# Minibinder design against a Nostoc NTF2 family protein

The target is a nuclear transport factor 2 family protein from an unclassified Nostoc.

Target sequence: MANIRELMTTYYKSGTERDWSTWLSLLDDKIIVDEQLAGHLEGIESMRTLSKNLVKHYSKFEIKPTYMIVEGDEVCTAWVIDAITDTGVPIHAVGANFCRFQDNKIVYMQNFHDTIPFASDTAYKKLRH

Starting binder: MDEELVEELKEKFLAKEIFYFPRTGMFFVKRYFPTEEALEKFKDAIEKEVAKVEKAKVFVFRIGPEELSPEEVEEIERRDKERAS

Modelled complex:
């Protein structure tokens, strides 16, 4: 069994580097995500759509873990977002998530982050639907 | 027990949301802060309150006043001003 800490680290690295093949490979096909911006998502195709929206609306969307604690099949990670919108506006925010693993795949994820840094971001407003 | 703790913390600290993950000990807290000083004092106070919980760690996420009713904003600003004095 792969180390859950390493899998979670790969998730953040691949997302930052826009290596979506690796990023999606860490997700269960029937993953459930409670995303603060996008709301409740079901299935890996929802996450594929999210990756396309990140590429479309941000020229950079970097997530760097700052604290990670693993207990059994559960992991909580705190992170910092450094993003640049498609119009060149920089965004700096903090966030965190909770993930549960099964068979070396993420089966559940819940994401949290500051909302104030995104208040004037047009892409953020579109995702809050 | 955990649900009662979360509700007590939300009421005491006027937090909009608190998510608690018992196995990792993580508390994820969403709250409006009128000032940076209020945020710093909030972090100190809530960390002391949960210190008795095994593995407890608090991360605080800032929301804007537009996510609250005017009444909620006024109460937070009053309480945070009292704490600052």
């Amino acid at each position: 069994m792969a180390n859950i800490r390493e899998l979670m680290t790969t998730y953040y690295k691949s997302g930052t580097e826009r290596d979506w093949s690796t990023w999606l490979s860490l997700l269960d096909d029937k993953i459930i995500v409670d995303e603060q911006l996008a709301g409740h998502l079901e299935g890996i195709e929802s996450m594929r759509t999210l990756s396309k929206n990140l590429v479309k609306h941000y020229s950079k969307f970097e997530i760097k873990p700052t604290y990670m604690i693993v207990e059994g099949d559960e992991v909580c990670t705190a992170w910092v977002i450094d993003a640049i919108t498609d119009t060149g506006v920089p965004i700096h925010a903090v966030g965190a998530n909770f993930c549960r693993f099964q068979d070396n795949k993420i089966v559940y994820m819940q994401n949290f982050h500051d909302t104030i840094p995104f208040a004037s971001d047009t892409a953020y407003k579109k995702l809050r639907h | 027990m955990d649900e009662e703790l979360v509700e007590e913390l939300k009421e005491k600290f006027l937090a909009k949301e608190i998510f608690y993950f018992p196995r990792t000990g993580m508390f994820f807290v969403k709250r409006y802060f009128p000032t940076e000083e209020a945020l710093e004092k909030f972090k100190d106070a809530i960390e002391k309150e949960v210190a008795k919980v095994e593995k407890a760690k608090v991360f605080v996420f800032r929301i804007g006043p537009e996510e609250l009713s005017p009444e909620e904003v006024e109460e937070i600003e009053r309480r945070d001003k009292e704490r600052a004095s």

Every structure and binding outcome here comes from computation, not experiment.

## 1. F19Y/I63Q

Binder Phe19, in the first strand, packs on target Phe112, while loop residue Ile63 only grazes target Thr115 and Ile116. Predicted affinity is essentially unchanged, so the starting design remains the running best. Tyr19 and Gln63 make the same contacts as before, suggesting that both sites tolerate added polarity.

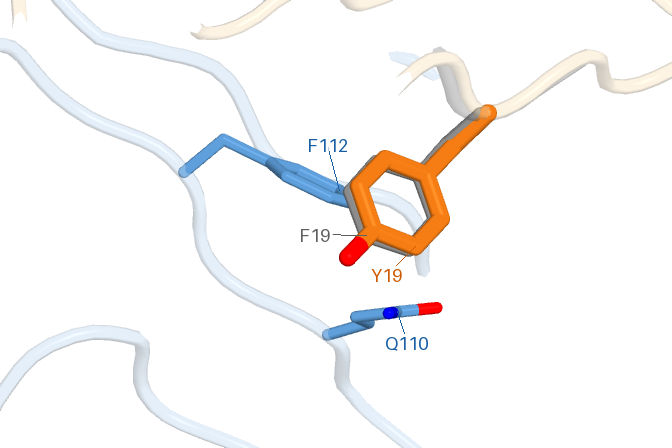
F19Y near target Gln110 and Phe112, with the old side chain gray, the new one orange and target residues blue. The close-ups each come from a single predicted structure, whose polar contacts are dashed; the description keeps to bonds found in a majority of the models.

## 2. F28W

Phe28, in the binder's second strand, rests on target Cys76, Ala96 and Phe112. Tryptophan here is predicted to diminish binding and is dropped. It also reaches target Asn97 and Phe98, but binder Phe21, Met26 and Phe59 lose contacts. The larger ring probably crowds its neighbors.

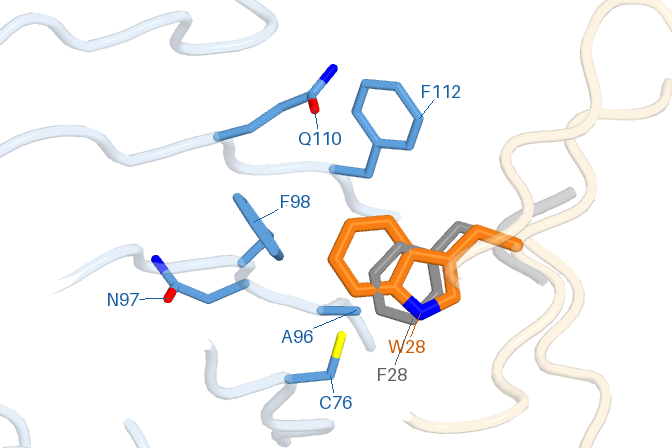
F28W with target Cys76, Ala96, Asn97, Phe98 and Phe112.

## 3. F21K/F61I

In the binder's first strand, Phe21 touches target Cys76, Phe98 and Phe112. In the third, Phe61 covers target Val94, Gly95, Ala96, Phe112 and His113.

The pair is predicted to boost binding, and this mutant becomes the running best. Lys21 packs on Cys76 and Phe98 and hydrogen-bonds to target Gln110. Ile61 keeps Phe112 and His113, while binder Phe59 takes over Gly95 and Ala96. Either the new bond or the repacking could account for the gain.

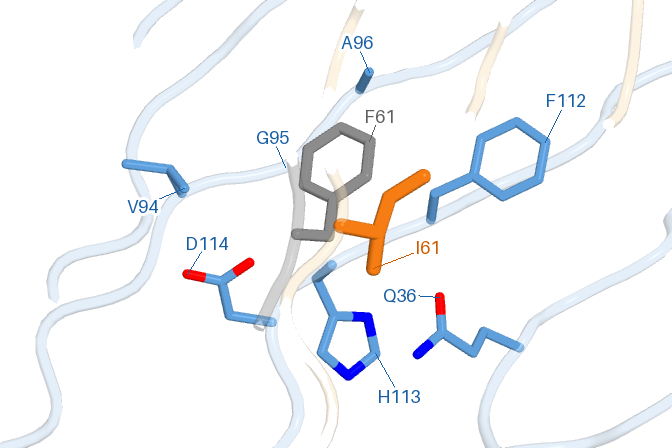
F61I with target Val94, Gly95, Ala96, Phe112 and His113.

## 4. F28L/I63Q

Binder Phe28 now contacts target Cys76, Ala96, Phe98 and Phe112, and Ile63 still skims Thr115 and Ile116. Predicted affinity falls sharply, so neither mutation is kept. Leu28 reaches only Phe112, whereas Gln63 behaves like isoleucine. Since I63Q was tolerated in mutant 1, the likelier cause is that leucine underfills the ring's space.

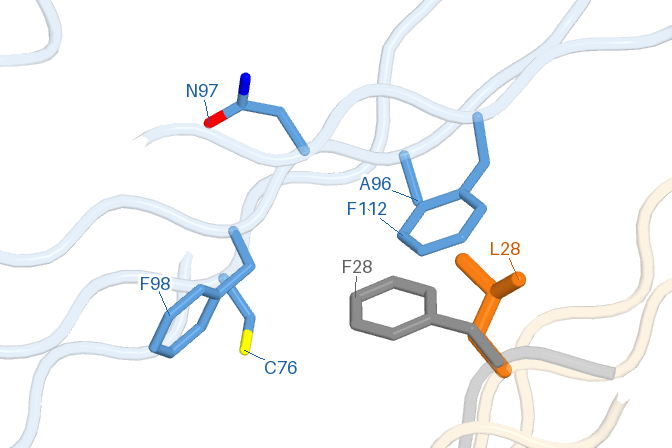
F28L with target Cys76, Ala96, Phe98 and Phe112.

## 5. E66D

Glu66 sits in a binder loop without lasting target contact. Shortening it is computed to be neutral, and the running best stands. Asp66 is equally unengaged, and a new hydrogen bond from binder Glu67 to target Thr115 brings no evident benefit.

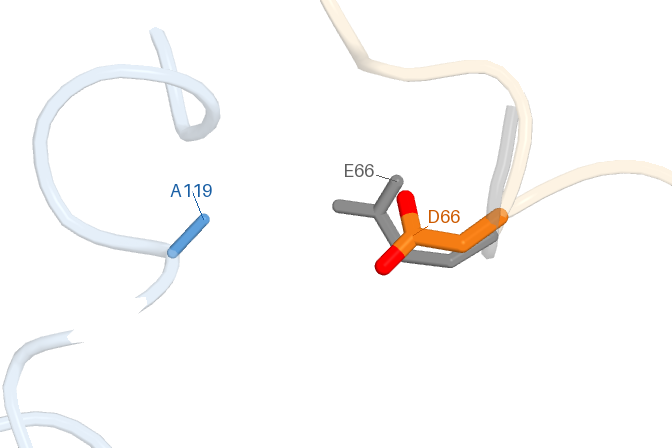
E66D near target Ala119.

## 6. K30H

Lys30, in the binder's second strand, just brushes target Gln36 and Phe112. Histidine is predicted to stabilize the complex and joins the running best. His30 packs on Phe112, and the backbone of binder Gly64 gains a hydrogen bond to target Thr115. A compact ring plausibly suits the aromatic Phe112 better than a flexible, charged chain does.

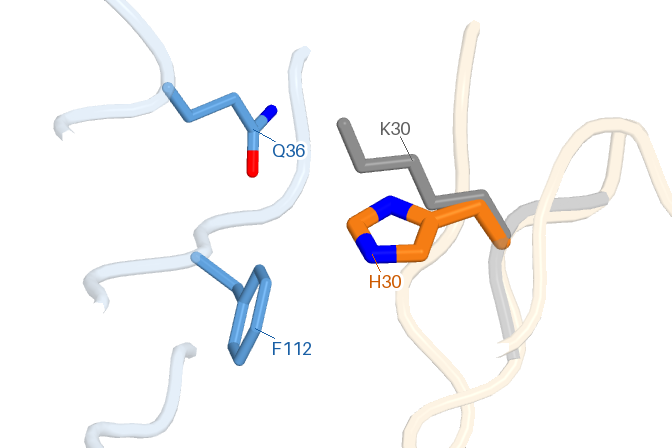
K30H with target Gln36 and Phe112.

## 7. K21F/I61L

Binder Lys21 lies on target Cys76 and Phe98 and bonds to Gln110, while Ile61 touches target Phe112 and His113. This mutant is expected to be a much weaker binder and is set aside. Phe21 regains Phe112 but cannot make the hydrogen bond, and Leu61 adds target Val94 and Gly95. The missing bond may outweigh the extra packing, though leucine could also contribute.

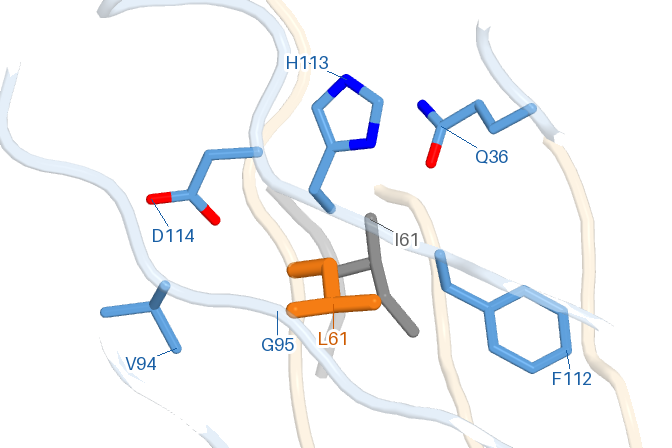
I61L with target Val94, Gly95, Phe112 and His113.

## 8. T24Y/R62H

Binder loop residue Thr24 nestles against target Ile69, Glu71 and Cys76. Arg62, in the third strand, packs on target Asp114 and uses its backbone to bond with Asp114 and Thr115.

The combination is computed to be highly unfavorable and is discarded. No reliable bound arrangement emerges, so the new contacts are unknown. Tyrosine may be too bulky for the site, but R62H could share responsibility.

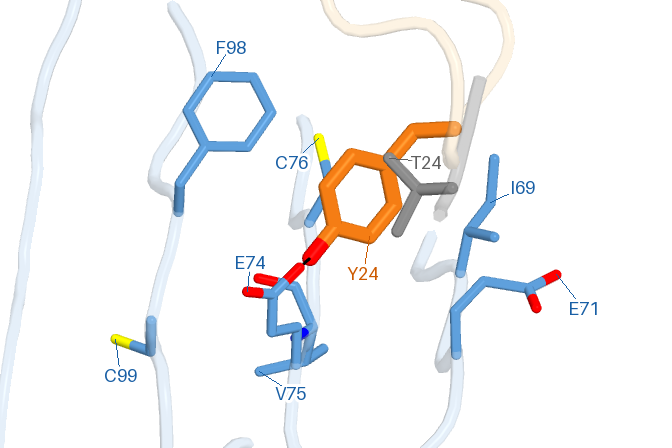
T24Y with target Ile69, Glu71, Glu74 and Cys76.

## 9. R23D/V60I

Arg23, in a binder loop, forms salt bridges with target Asp73 and Glu74. Val60, in the third strand, hardly meets target Asp114. Together the mutations are predicted to destabilize the complex severely, and neither is retained. The binder's placement becomes uncertain. Repulsion between Asp23 and the acidic target loop is a plausible cause, although V60I is not tested alone.

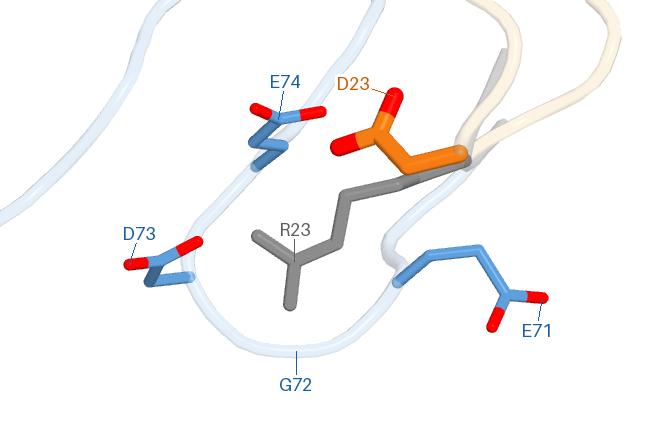
R23D, overlaid on the earlier design's pose, with target Glu71, Asp73 and Glu74.

## 10. F59R/E67K

Phe59, in the binder's third strand, covers target Ala78, Gly95 and Ala96, and loop residue Glu67 pairs with target Arg128. Predicted affinity falls, leaving the running best in place.

Arg59 packs on target Ala78, Val94 and Ala96 and bonds to the backbone of Trp79 and Gly95. Lys67 loses the salt bridge and only grazes target Thr115. Both burying a charge at 59 and reversing one at 67 could be costly.

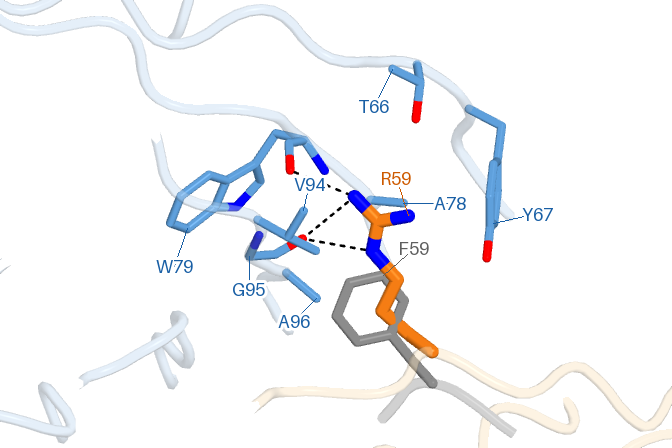
F59R with target Ala78, Trp79, Val94, Gly95 and Ala96.

## 11. M26I/I61Y

Met26, in the binder's second strand, touches target Cys76, and Ile61 sits on Phe112 and His113. These mutations are predicted to diminish binding greatly and are not carried forward.

Ile26 adds target Ile69. Tyr61 spreads across target Val94, Gly95 and Ala96 and bonds to the Gly95 backbone, while binder Phe59 loses Gly95 and Ala96. A ring at 61 may compete with Phe59, though M26I cannot be excluded.

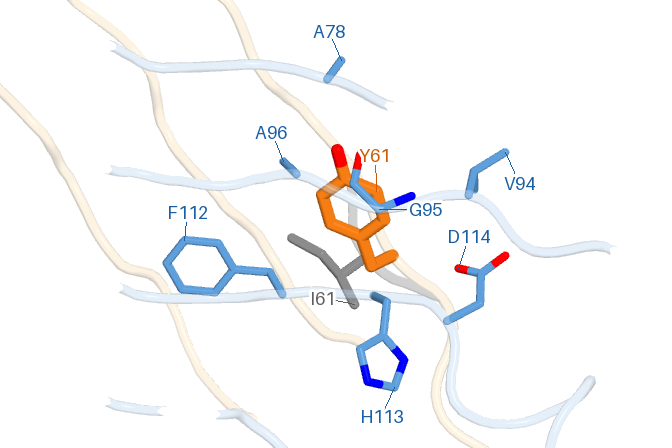
I61Y with target Val94, Gly95, Ala96, Phe112 and His113.

## 12. K21V

Binder Lys21 combines packing on target Cys76 and Phe98 with its hydrogen bond to Gln110. With valine, predicted affinity falls steeply, so lysine stays. Val21 preserves the packing partners but loses the bond. This single mutation suggests that lysine's reach and polar tip both matter.

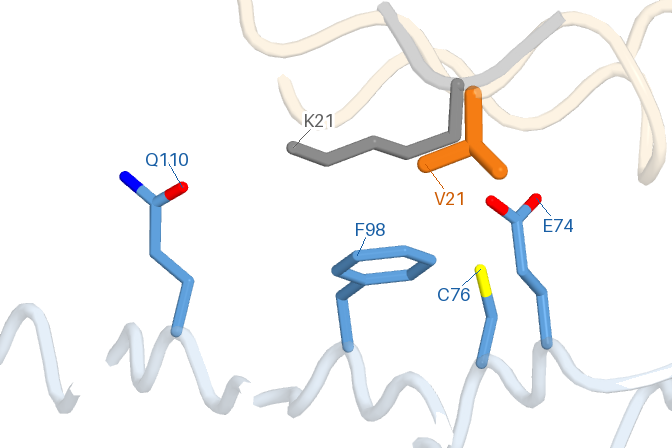
K21V with target Cys76, Phe98 and Gln110.

## 13. K21N/K55P

Binder Lys21, the partner of target Gln110, changes along with loop residue Lys55, which forms a salt bridge with target Glu71. The mutant is expected to be a far weaker binder and is rejected. It has no dependable docked structure. Asparagine may be too short to replace Lys21, while proline removes a charge and constrains the backbone.

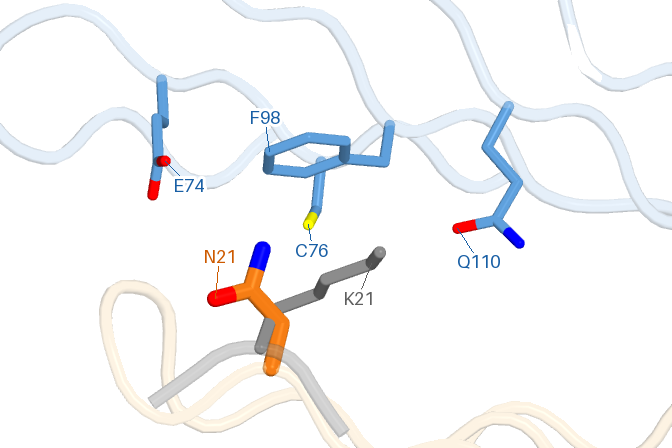
K21N with target Cys76, Phe98 and Gln110.

## 14. R23F

Binder Arg23 packs on target Glu74 and pairs its charge with Asp73 and Glu74. Phenylalanine is computed to be strongly unfavorable, and arginine remains.

Phe23 touches target Ile69, Glu71, Glu74, Val75, Cys76 and Phe98, but the salt bridges vanish and binder Lys21 and Thr24 lose packing. Broader contact apparently cannot make up for the lost charge pairing and disturbed neighbors.

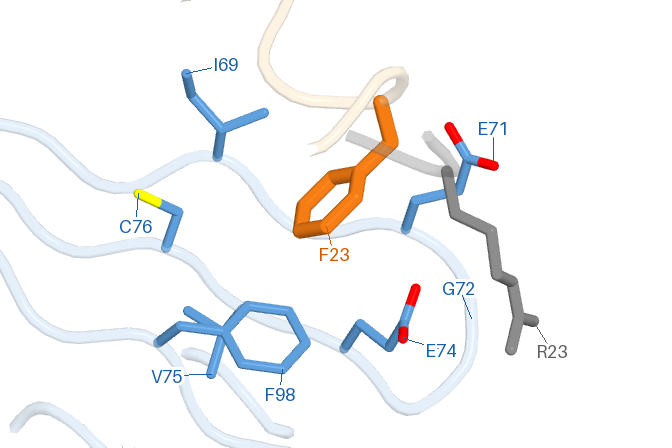
R23F with target Ile69, Glu71, Glu74, Val75, Cys76 and Phe98.

## 15. R23K/F28E

Binder Arg23 engages target Asp73 and Glu74, while Phe28 lies on Cys76, Ala96 and Phe112. The pair is predicted to destabilize the complex badly and is dropped. No trustworthy binding geometry is found. Lysine preserves the positive charge, so suspicion falls mainly on placing glutamate against a nonpolar patch, though lysine's own effect is unknown.

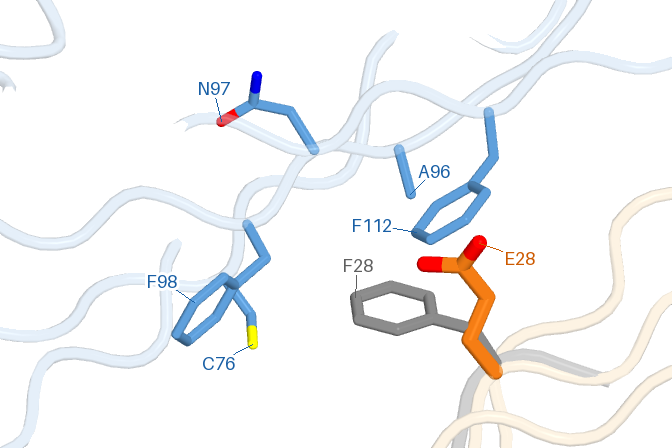
F28E, overlaid on the earlier design's pose, with target Cys76, Ala96 and Phe112.

## 16. F19Y/F28G

Binder Phe19 touches target Gln110 and Phe112, and Phe28 shares Phe112 while also covering Cys76 and Ala96. Predicted affinity falls a long way, and the running best is unchanged. Tyr19 keeps only Phe112, and Gly28 makes no persistent contact. Because F19Y was tolerated earlier, the gap left at 28 is the probable cause.

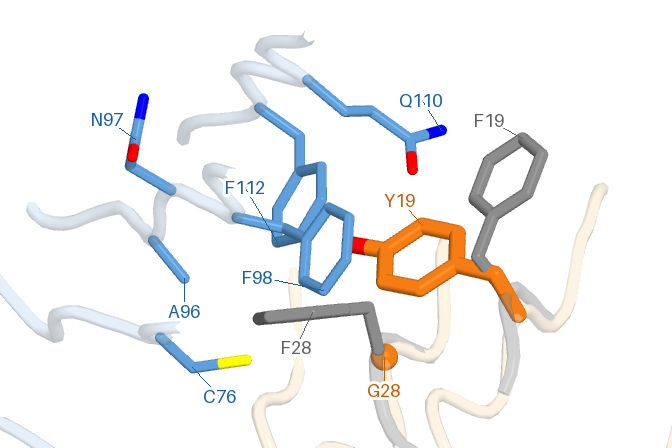
F28G and F19Y with target Cys76, Ala96, Gln110 and Phe112.

## 17. R23Q/E67V

Both binder residues make salt bridges: Arg23 with target Asp73 and Glu74, and Glu67 with target Arg128. Neutralizing them is predicted to diminish binding markedly, so both are left as they were. The mutant cannot be placed with confidence. Lost charge pairing is a reasonable explanation, but the two contributions cannot be separated.

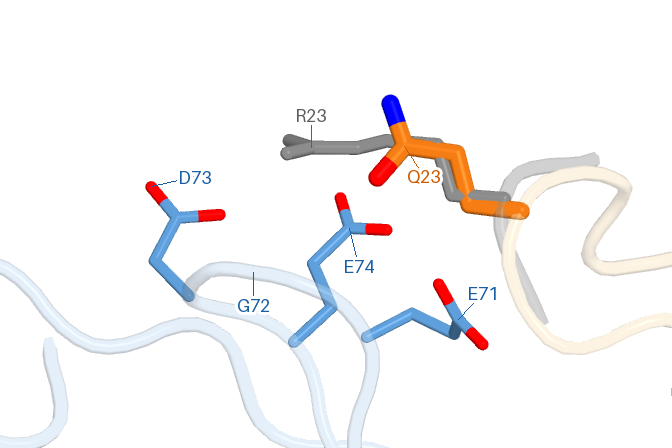
R23Q with target Glu71, Asp73 and Glu74.

## 18. G64D

Gly64, in a binder loop, hydrogen-bonds through its backbone to target Thr115. Aspartate is computed to be unfavorable and is not adopted. It keeps that bond and adds packing on target Ile116, so the contacts do not explain the loss. The loop may need glycine's flexibility.

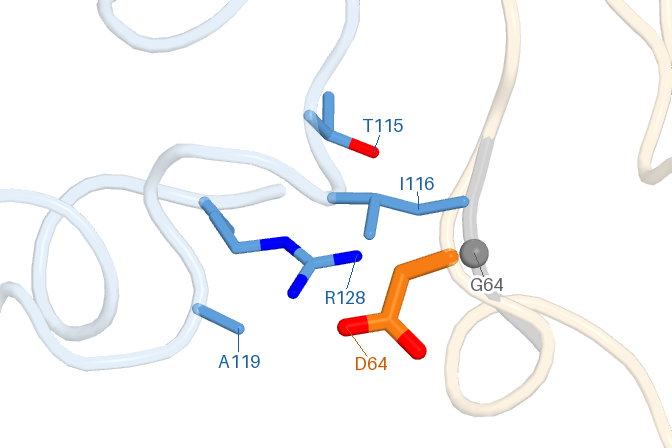
G64D with target Thr115, Ile116 and Arg128.

## The overall best

Mutant 6, carrying F21K/K30H/F61I, is the overall best. It is expected to be a much stronger binder than the starting design, and its interface is modelled with confidence.

Final binder: MDEELVEELKEKFLAKEIFYKPRTGMFFVHRYFPTEEALEKFKDAIEKEVAKVEKAKVFVIRIGPEELSPEEVEEIERRDKERAS

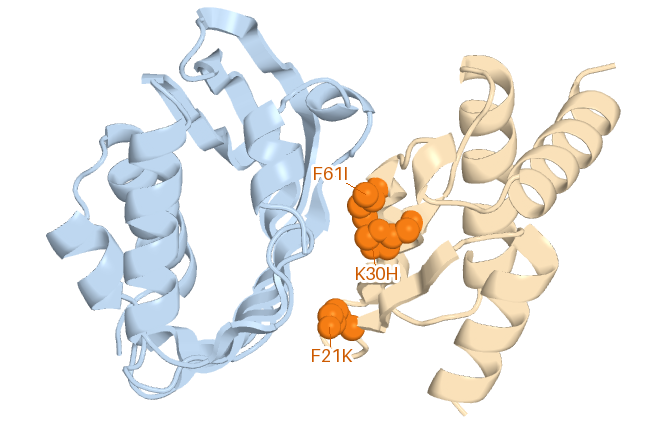
The final complex, with the target pale blue, the binder pale orange and side chains that differ from the start as orange spheres.

## What this target wants

The predictions favor well-fitted packing on the target's strands, centered on Cys76, Ala96 and Phe112. Binder position 28 prefers phenylalanine: tryptophan and every smaller replacement appear in mutants with lower predicted affinity. Around it, the favored arrangement has histidine at 30 and an aromatic residue at 19 against target Phe112, with a compact isoleucine at 61 leaving target Gly95 and Ala96 to binder Phe59.

At the edges, the predictions favor long, charged side chains. Binder Lys21 reaches target Gln110, and binder Arg23 pairs with target Asp73 and Glu74. Binder Lys55 and Glu67 complement target Glu71 and Arg128, although they are only changed alongside other residues. Backbone hydrogen bonds from binder Arg62 and Gly64 hold the target's Asp114–Thr115 loop, where glycine at 64 is preferred to aspartate. Binder positions 63 and 66 appear tolerant.

The predictions argue against shrinking or charging position 28, removing the positive charge at 23, shortening Lys21 and adding bulk that displaces neighbors. Several mutants touch more of the target yet lose predicted affinity, so extra contact alone is a poor guide.